# Reviewing a minibinder against a Terrihabitans DUF192 protein

Target, a DUF192 domain-containing protein from Terrihabitans (possibly one domain of it): MTVAAQAAGFSPLTIETKSGAHAFQVEVAADDTTRATGLMYRRTLDADKGMLFDFGRTQPVAMWMQNTYVALDMVFILPDGTVHRVEDHTTPLSTRSIESGVDVRYVLELPAGTADRIGIVRGSKVKHAIIGK

Starting binder, 63 residues: EFTEEEKELARRGRDAFEETEIAMRDLRDSLDDGEEREEVQEARRPFLKVKDKFVELAIEVLQ

Predicted complex (target, then binder):
């Protein structure tokens, strides 16, 4: 029994912060092609949308903003869904490497400003069907 | 339509804004929760608005 309606490849994700539970609809990037493309070329990203990257195993991860026109918050997530760190307000078209800093399994990309707005910090919890699997 | 020199200036400006933004974030993240950390974030918010405006213009030059 699904707990949320899906539209065009979106699935529900919840972020638990000190301000409460916050709901998003995310695309999942779990293979080499979708992870490499990410949110490249997108002209907009709605406030309740994002992309959850699954790297398949816990490892060091590097992200960047190549070909990415929307500013993002990048949330680095441990295998159990715990947020390790946030790189907020990334710079469109930058080729600077954004390193996880430790081994992580997931990265969640959200519209820039989301982390500030809802209080995503180290220790926040991310819930999604693929996390913990 | 834009010259290579104009594109290079746009890249340099974007990179300079990015470095400043990262430095502000790093300072914020080095501080314990409290008034000083929030003061850094409060100062950072208007800077991010100026950065966003510049980066939007830089994208137009670079495309």
């Amino acid at each position: 029994m699904t707990v949320a309606a899906q539209a065009a490849g979106f699935s529900p994700l919840t972020i638990e912060t000190k301000s409460g539970a916050h709901a998003f609809q995310v695309e999942v990037a779990a293979d080499d092609t979708t992870r490499a493309t990410g949110l490249m070329y997108r002209r907009t990203l709605d406030a309740d949308k994002g992309m959850l990257f699954d790297f398949g195993r816990t490892q060091p991860v590097a992200m960047w903003m190549q070909n990415t026109y929307v500013a993002l918050d990048m949330v680095f997530i441990l295998p159990d869904g715990t947020v390790h760190r946030v790189e907020d307000h990334t710079t469109p078209l930058s080729t600077r490497s954004i390193e996880s800093g430790v081994d992580v399994r997931y990265v969640l990309e959200l519209p820039a400003g989301t982390a500030d707005r809802i209080g995503i910090v180290r220790g926040s919890k991310v819930k999604h069907a693929i996390i913990g699997k | 339509e834009f010259t290579e020199e104009e594109k290079e200036l746009a890249r340099r400006g974007r990179d300079a804004f990015e470095e400043t933004e990262i430095a502000m974030r790093d300072l914020r993240d080095s501080l314990d929760d409290g008034e000083e950390r929030e003061e850094v974030q409060e100062a950072r918010r208007p800077f991010l608005k100026v950065k966003d405006k510049f980066v939007e213009l830089a994208i137009e030059v670079l495309q």

The site was mostly a target loop running from His89 to Arg96, together with strand residues Glu87 and Asp88, loop residue Tyr69 and helical Asp116. The binder met it with two helices. All structures and outcomes here are computed predictions, not laboratory measurements. Each design was built on and compared with the template, the best design up to that point.

## Design 1: Glu19→Pro

The predicted affinity of the Glu19→Pro variant came out behind the template's. Neither residue at this helix 1 position held a steady target contact. Proline lacks the backbone NH needed for helical hydrogen bonding, so it probably disturbed the helix.

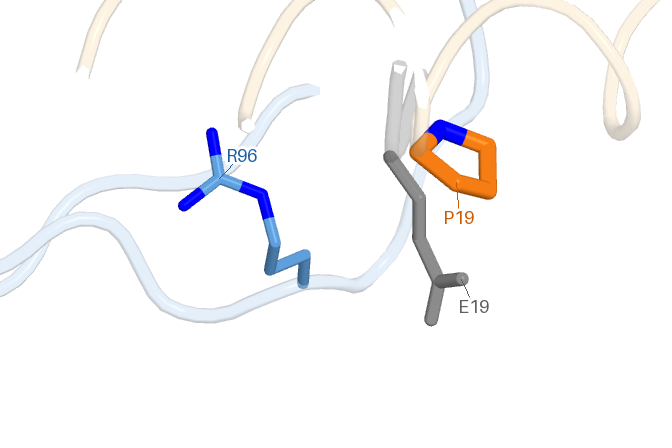
Glu19→Pro, with the old side chain in gray, the new one in orange and target Arg96 in blue. These views use one predicted model apiece and draw its polar contacts as dashes; the text counts only contacts that most of the models share.

## Design 2: Arg44→Gln

With Arg44→Gln, the binder was expected to bind less avidly. On helix 2, Arg44 had formed a salt bridge with target Asp88, whereas the shorter, neutral glutamine found no steady partner. Binder Arg25 picked up Asp88 and binder Leu62 reached target Leu93, apparently without making up the loss.

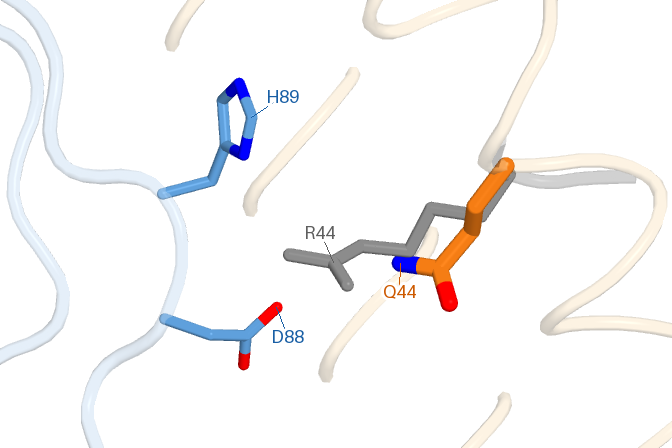
Arg44→Gln with target Asp88 and His89.

## Design 3: Arg25→Tyr and Gln41→Arg

With Arg25→Tyr and Gln41→Arg together, modelled binding worsened. On helix 1, Tyr25 still lay against target Glu87 and hydrogen-bonded to Asp88, but gave up arginine's salt bridge to Glu87. On helix 2, Gln41's hydrogen bond to target Asp116 gave way to an arginine that only grazed Asp116 and Val121. Binder Arg28 also lost its bridge to Asp88. Either replacement could have been responsible.

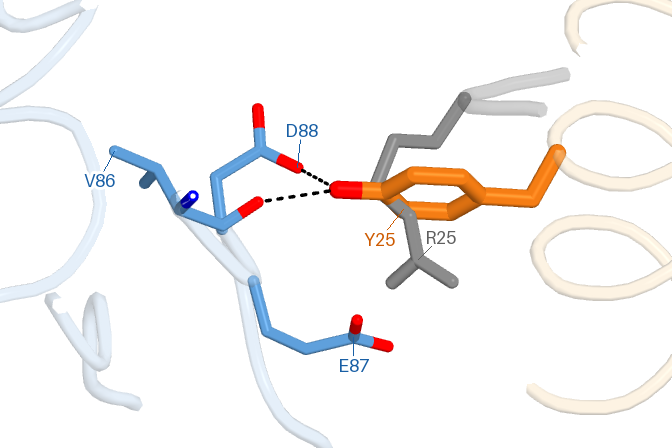
Arg25→Tyr with target Val86, Glu87 and Asp88.

## Design 4: Glu18→Leu

The computed effect of Glu18→Leu on binding was a large reduction. From helix 1, Glu18 had rested on target Thr91, hydrogen-bonded to Ser94 and formed a salt bridge with Arg96. Leucine can make neither polar interaction, which may be why the binder could not be placed reliably.

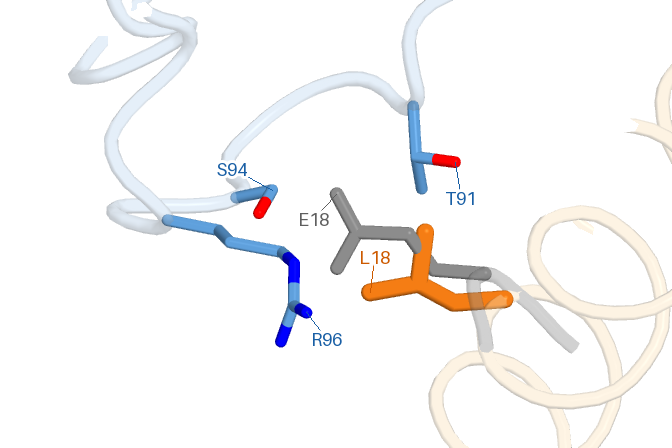
Glu18→Leu with target Thr91, Ser94 and Arg96.

## Design 5: Glu19→Tyr

The Glu19→Tyr variant was predicted to be a roughly equivalent binder. Tyrosine, like glutamate, made no lasting target contact, although binder Leu62 gained one with target Leu93. Tolerance of so different a side chain suggested that proline's problem had been the backbone. The template stayed unchanged.

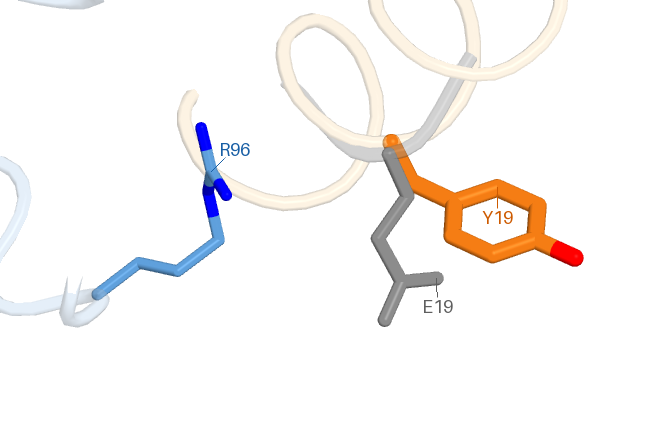
Glu19→Tyr with target Arg96.

## Design 6: Arg28→Leu and Ile59→Leu

The model suggested that Arg28→Leu with Ile59→Leu left affinity lower than before. On helix 1, Leu28 lost arginine's salt bridge to target Asp88. On helix 2, Leu59 kept isoleucine's packing against target Tyr69 and Pro92 and added Leu93. Binder Arg25 gained a hydrogen bond to Asp88's backbone, while binder Glu21 came near the like-charged Glu87. The lost bridge was a plausible cause, but neither replacement was tested alone.

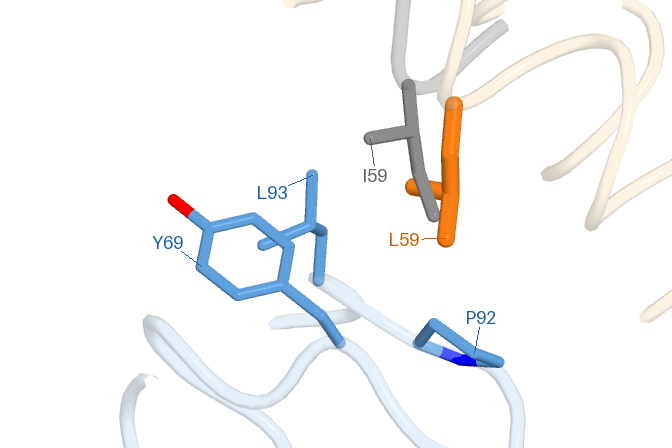
Ile59→Leu with target Tyr69, Pro92 and Leu93.

## Design 7: Glu18→His

The predicted affinity of the Glu18→His variant fell far behind the template's. No dependable bound structure emerged. Histidine can hydrogen-bond, but it offers target Arg96 no negative charge, so polarity alone seemed insufficient.

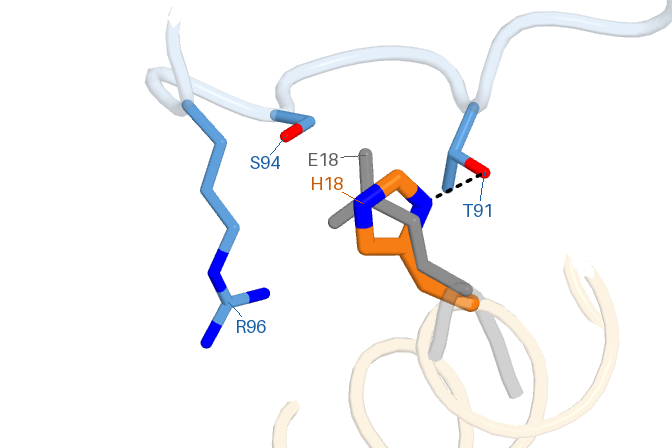
Glu18→His with target Thr91, Ser94 and Arg96.

## Design 8: Glu18→Ser

With Glu18→Ser, the binder was expected to bind much less avidly. Serine stayed against target Thr91 and hydrogen-bonded to it, but the links to Ser94 and Arg96 disappeared. A short, neutral side chain apparently could not stand in for glutamate's reach and charge.

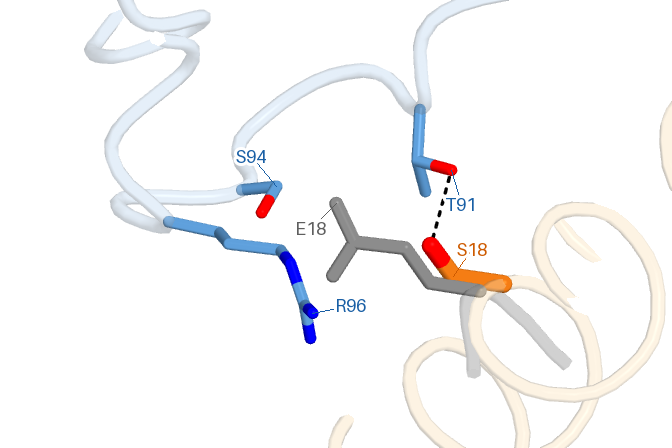
Glu18→Ser with target Thr91, Ser94 and Arg96.

## Design 9: Glu18→Pro

Under Glu18→Pro, modelled binding worsened sharply, and the binder's placement was uncertain. Proline removed the carboxylate that had engaged target Ser94 and Arg96, and may also have distorted helix 1.

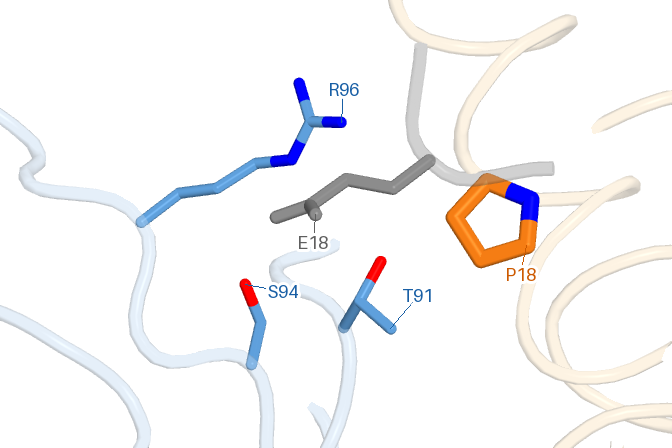
Glu18→Pro with target Thr91, Ser94 and Arg96.

## Design 10: Arg28→Lys and Arg44→Ala

The computed effect of Arg28→Lys with Arg44→Ala was a large reduction in binding, with no trustworthy docked arrangement. Both arginines had formed salt bridges with target Asp88. Lysine keeps the charge but lacks arginine's broad hydrogen-bonding head, and alanine has neither. Weakening this grip from both helices at once probably explained the result.

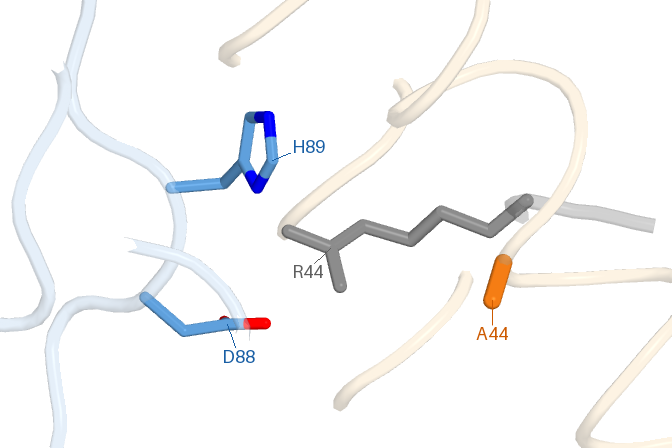
Arg44→Ala, laid onto the earlier design's pose, with target Asp88 and His89.

## Design 11: Glu18→Lys

The Glu18→Lys variant was predicted to be a far weaker binder, and its position on the target was unresolved. Lysine would put a positive charge near target Arg96. What it shared with every other replacement here was the missing carboxylate, the likeliest common cause.

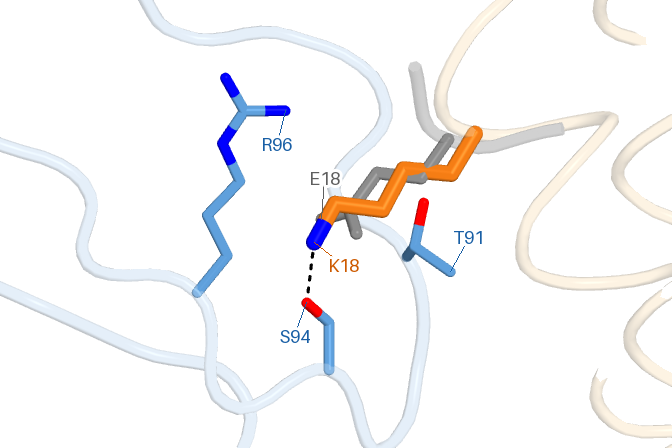
Glu18→Lys with target Thr91, Ser94 and Arg96.

## Design 12: Glu21→Gly and Leu48→Asn

The model suggested that Glu21→Gly with Leu48→Asn left affinity higher than before. On helix 1, Glu21 had sat close to the like-charged target Asp88, while glycine made no steady contact. On helix 2, Asn48 lay against target His89 as leucine had. Relief of repulsion was a reasonable explanation, although binder Arg25 now approached target Arg85, and the replacements were never separated. Both entered the template.

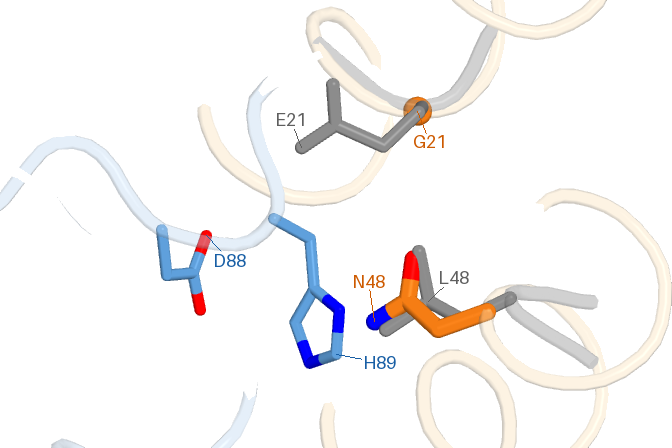
Leu48→Asn and Glu21→Gly with target Asp88 and His89.

## Design 13: Arg44→Tyr

The predicted affinity of the Arg44→Tyr variant came out ahead of the new template's. Tyrosine traded the salt bridge to target Asp88 for a hydrogen bond and packing against that residue. Binder Arg25 moved clear of target Arg85, settled against Glu87 and hydrogen-bonded to Asp88's backbone. Given glutamine's earlier result, position 44 seemed to need contact with Asp88 more than a positive charge, at least in this template. Tyr44 was carried forward.

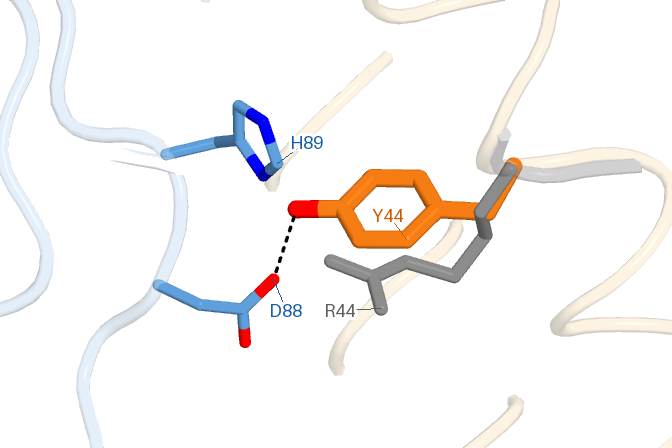
Arg44→Tyr with target Asp88 and His89.

## Design 14: Val55→Met

With Val55→Met, the binder was expected to bind more avidly. Both side chains packed from helix 2 against target Pro92, but the longer, flexible methionine may have fitted its ring better. Binder Arg14 and Leu62 gained packing with target Leu93 as binder Ile59 lost it, and Arg14 also hydrogen-bonded to Leu93's backbone. Met55 joined the template.

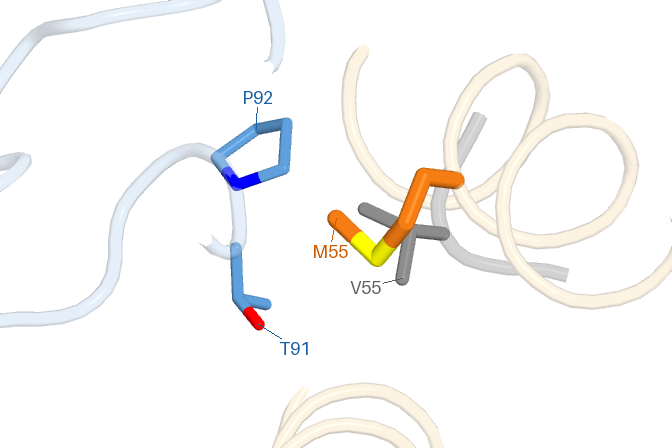
Val55→Met with target Thr91 and Pro92.

## Design 15: Gln41→Met

Under Gln41→Met, modelled binding worsened greatly. Methionine is similar in size to glutamine but cannot donate its hydrogen bond to target Asp116, and only brushed that residue. Binder Arg14 also lost its bond to target Leu93's backbone. As with Arg41 earlier, losing the Asp116 hydrogen bond probably contributed.

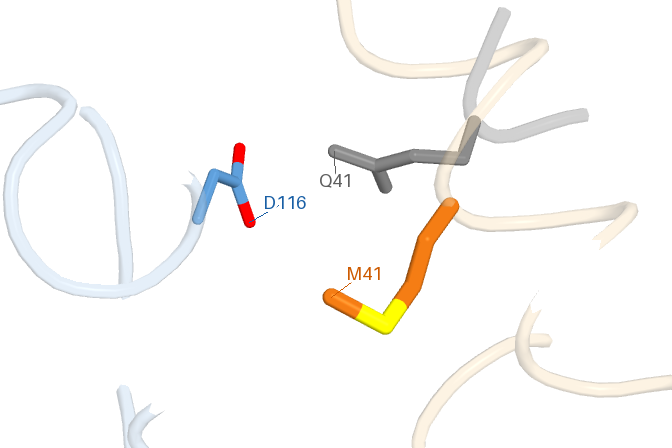
Gln41→Met with target Asp116.

## Design 16: Glu18→Ser

The computed effect of Glu18→Ser on the updated template was a reduction in binding. Serine again contacted target Thr91 and gave up Ser94 and Arg96, while binder Arg25 gained a salt bridge to target Asp88. The penalty was milder than in Design 8, perhaps because the rest of the interface had improved. Glu18 was retained.

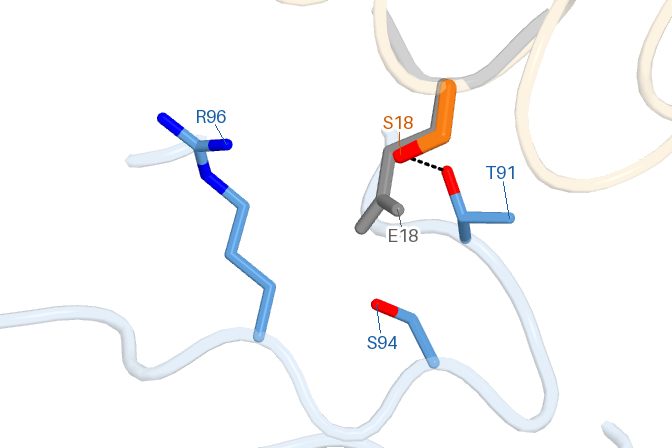
Glu18→Ser on the updated template, with target Thr91, Ser94 and Arg96.

## The final design

Design 14 was the best overall, carrying Glu21→Gly, Arg44→Tyr, Leu48→Asn and Val55→Met. It was predicted to bind far better than the starting binder, with a confidently modelled interface.

Final binder: EFTEEEKELARRGRDAFEETGIAMRDLRDSLDDGEEREEVQEAYRPFNKVKDKFMELAIEVLQ

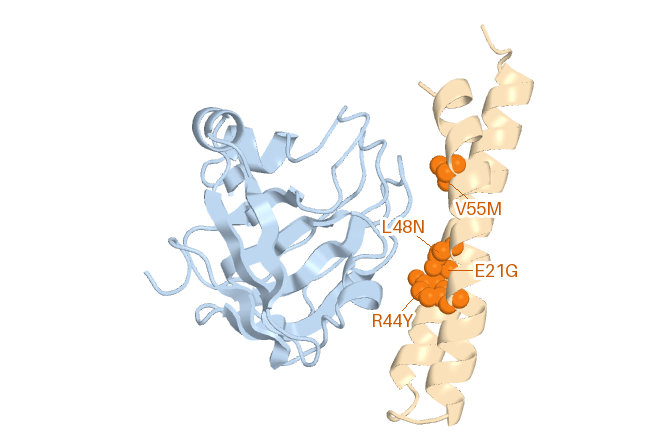
The final complex, with the target in pale blue, the binder in pale orange and side chains that differ from the start as orange spheres.

## What this target wants

The predictions favored, most clearly, glutamate at binder position 18, spanning target Thr91, Ser94 and Arg96. Around the acidic Glu87 and Asp88, they favored binder Arg25 and Arg28, though these were only changed in paired replacements, and a long hydrogen-bond donor at 44, preferably tyrosine. Target Asp116 was best served by binder Gln41, alongside the untested Arg45.

At the target's Tyr69, Pro92 and Leu93, the predictions favored nonpolar packing from binder Met55, supported by Ile59 and Leu62. Binder Arg14 and Lys51, never varied, hydrogen-bonded to the loop's backbone, and Asn48 rested on target His89.

The predictions argued against proline within helix 1, removing the carboxylate at 18, and side chains at 41 or 44 that abandon their aspartate partners. More tentatively, they disfavored an acid at binder position 21, beside target Asp88.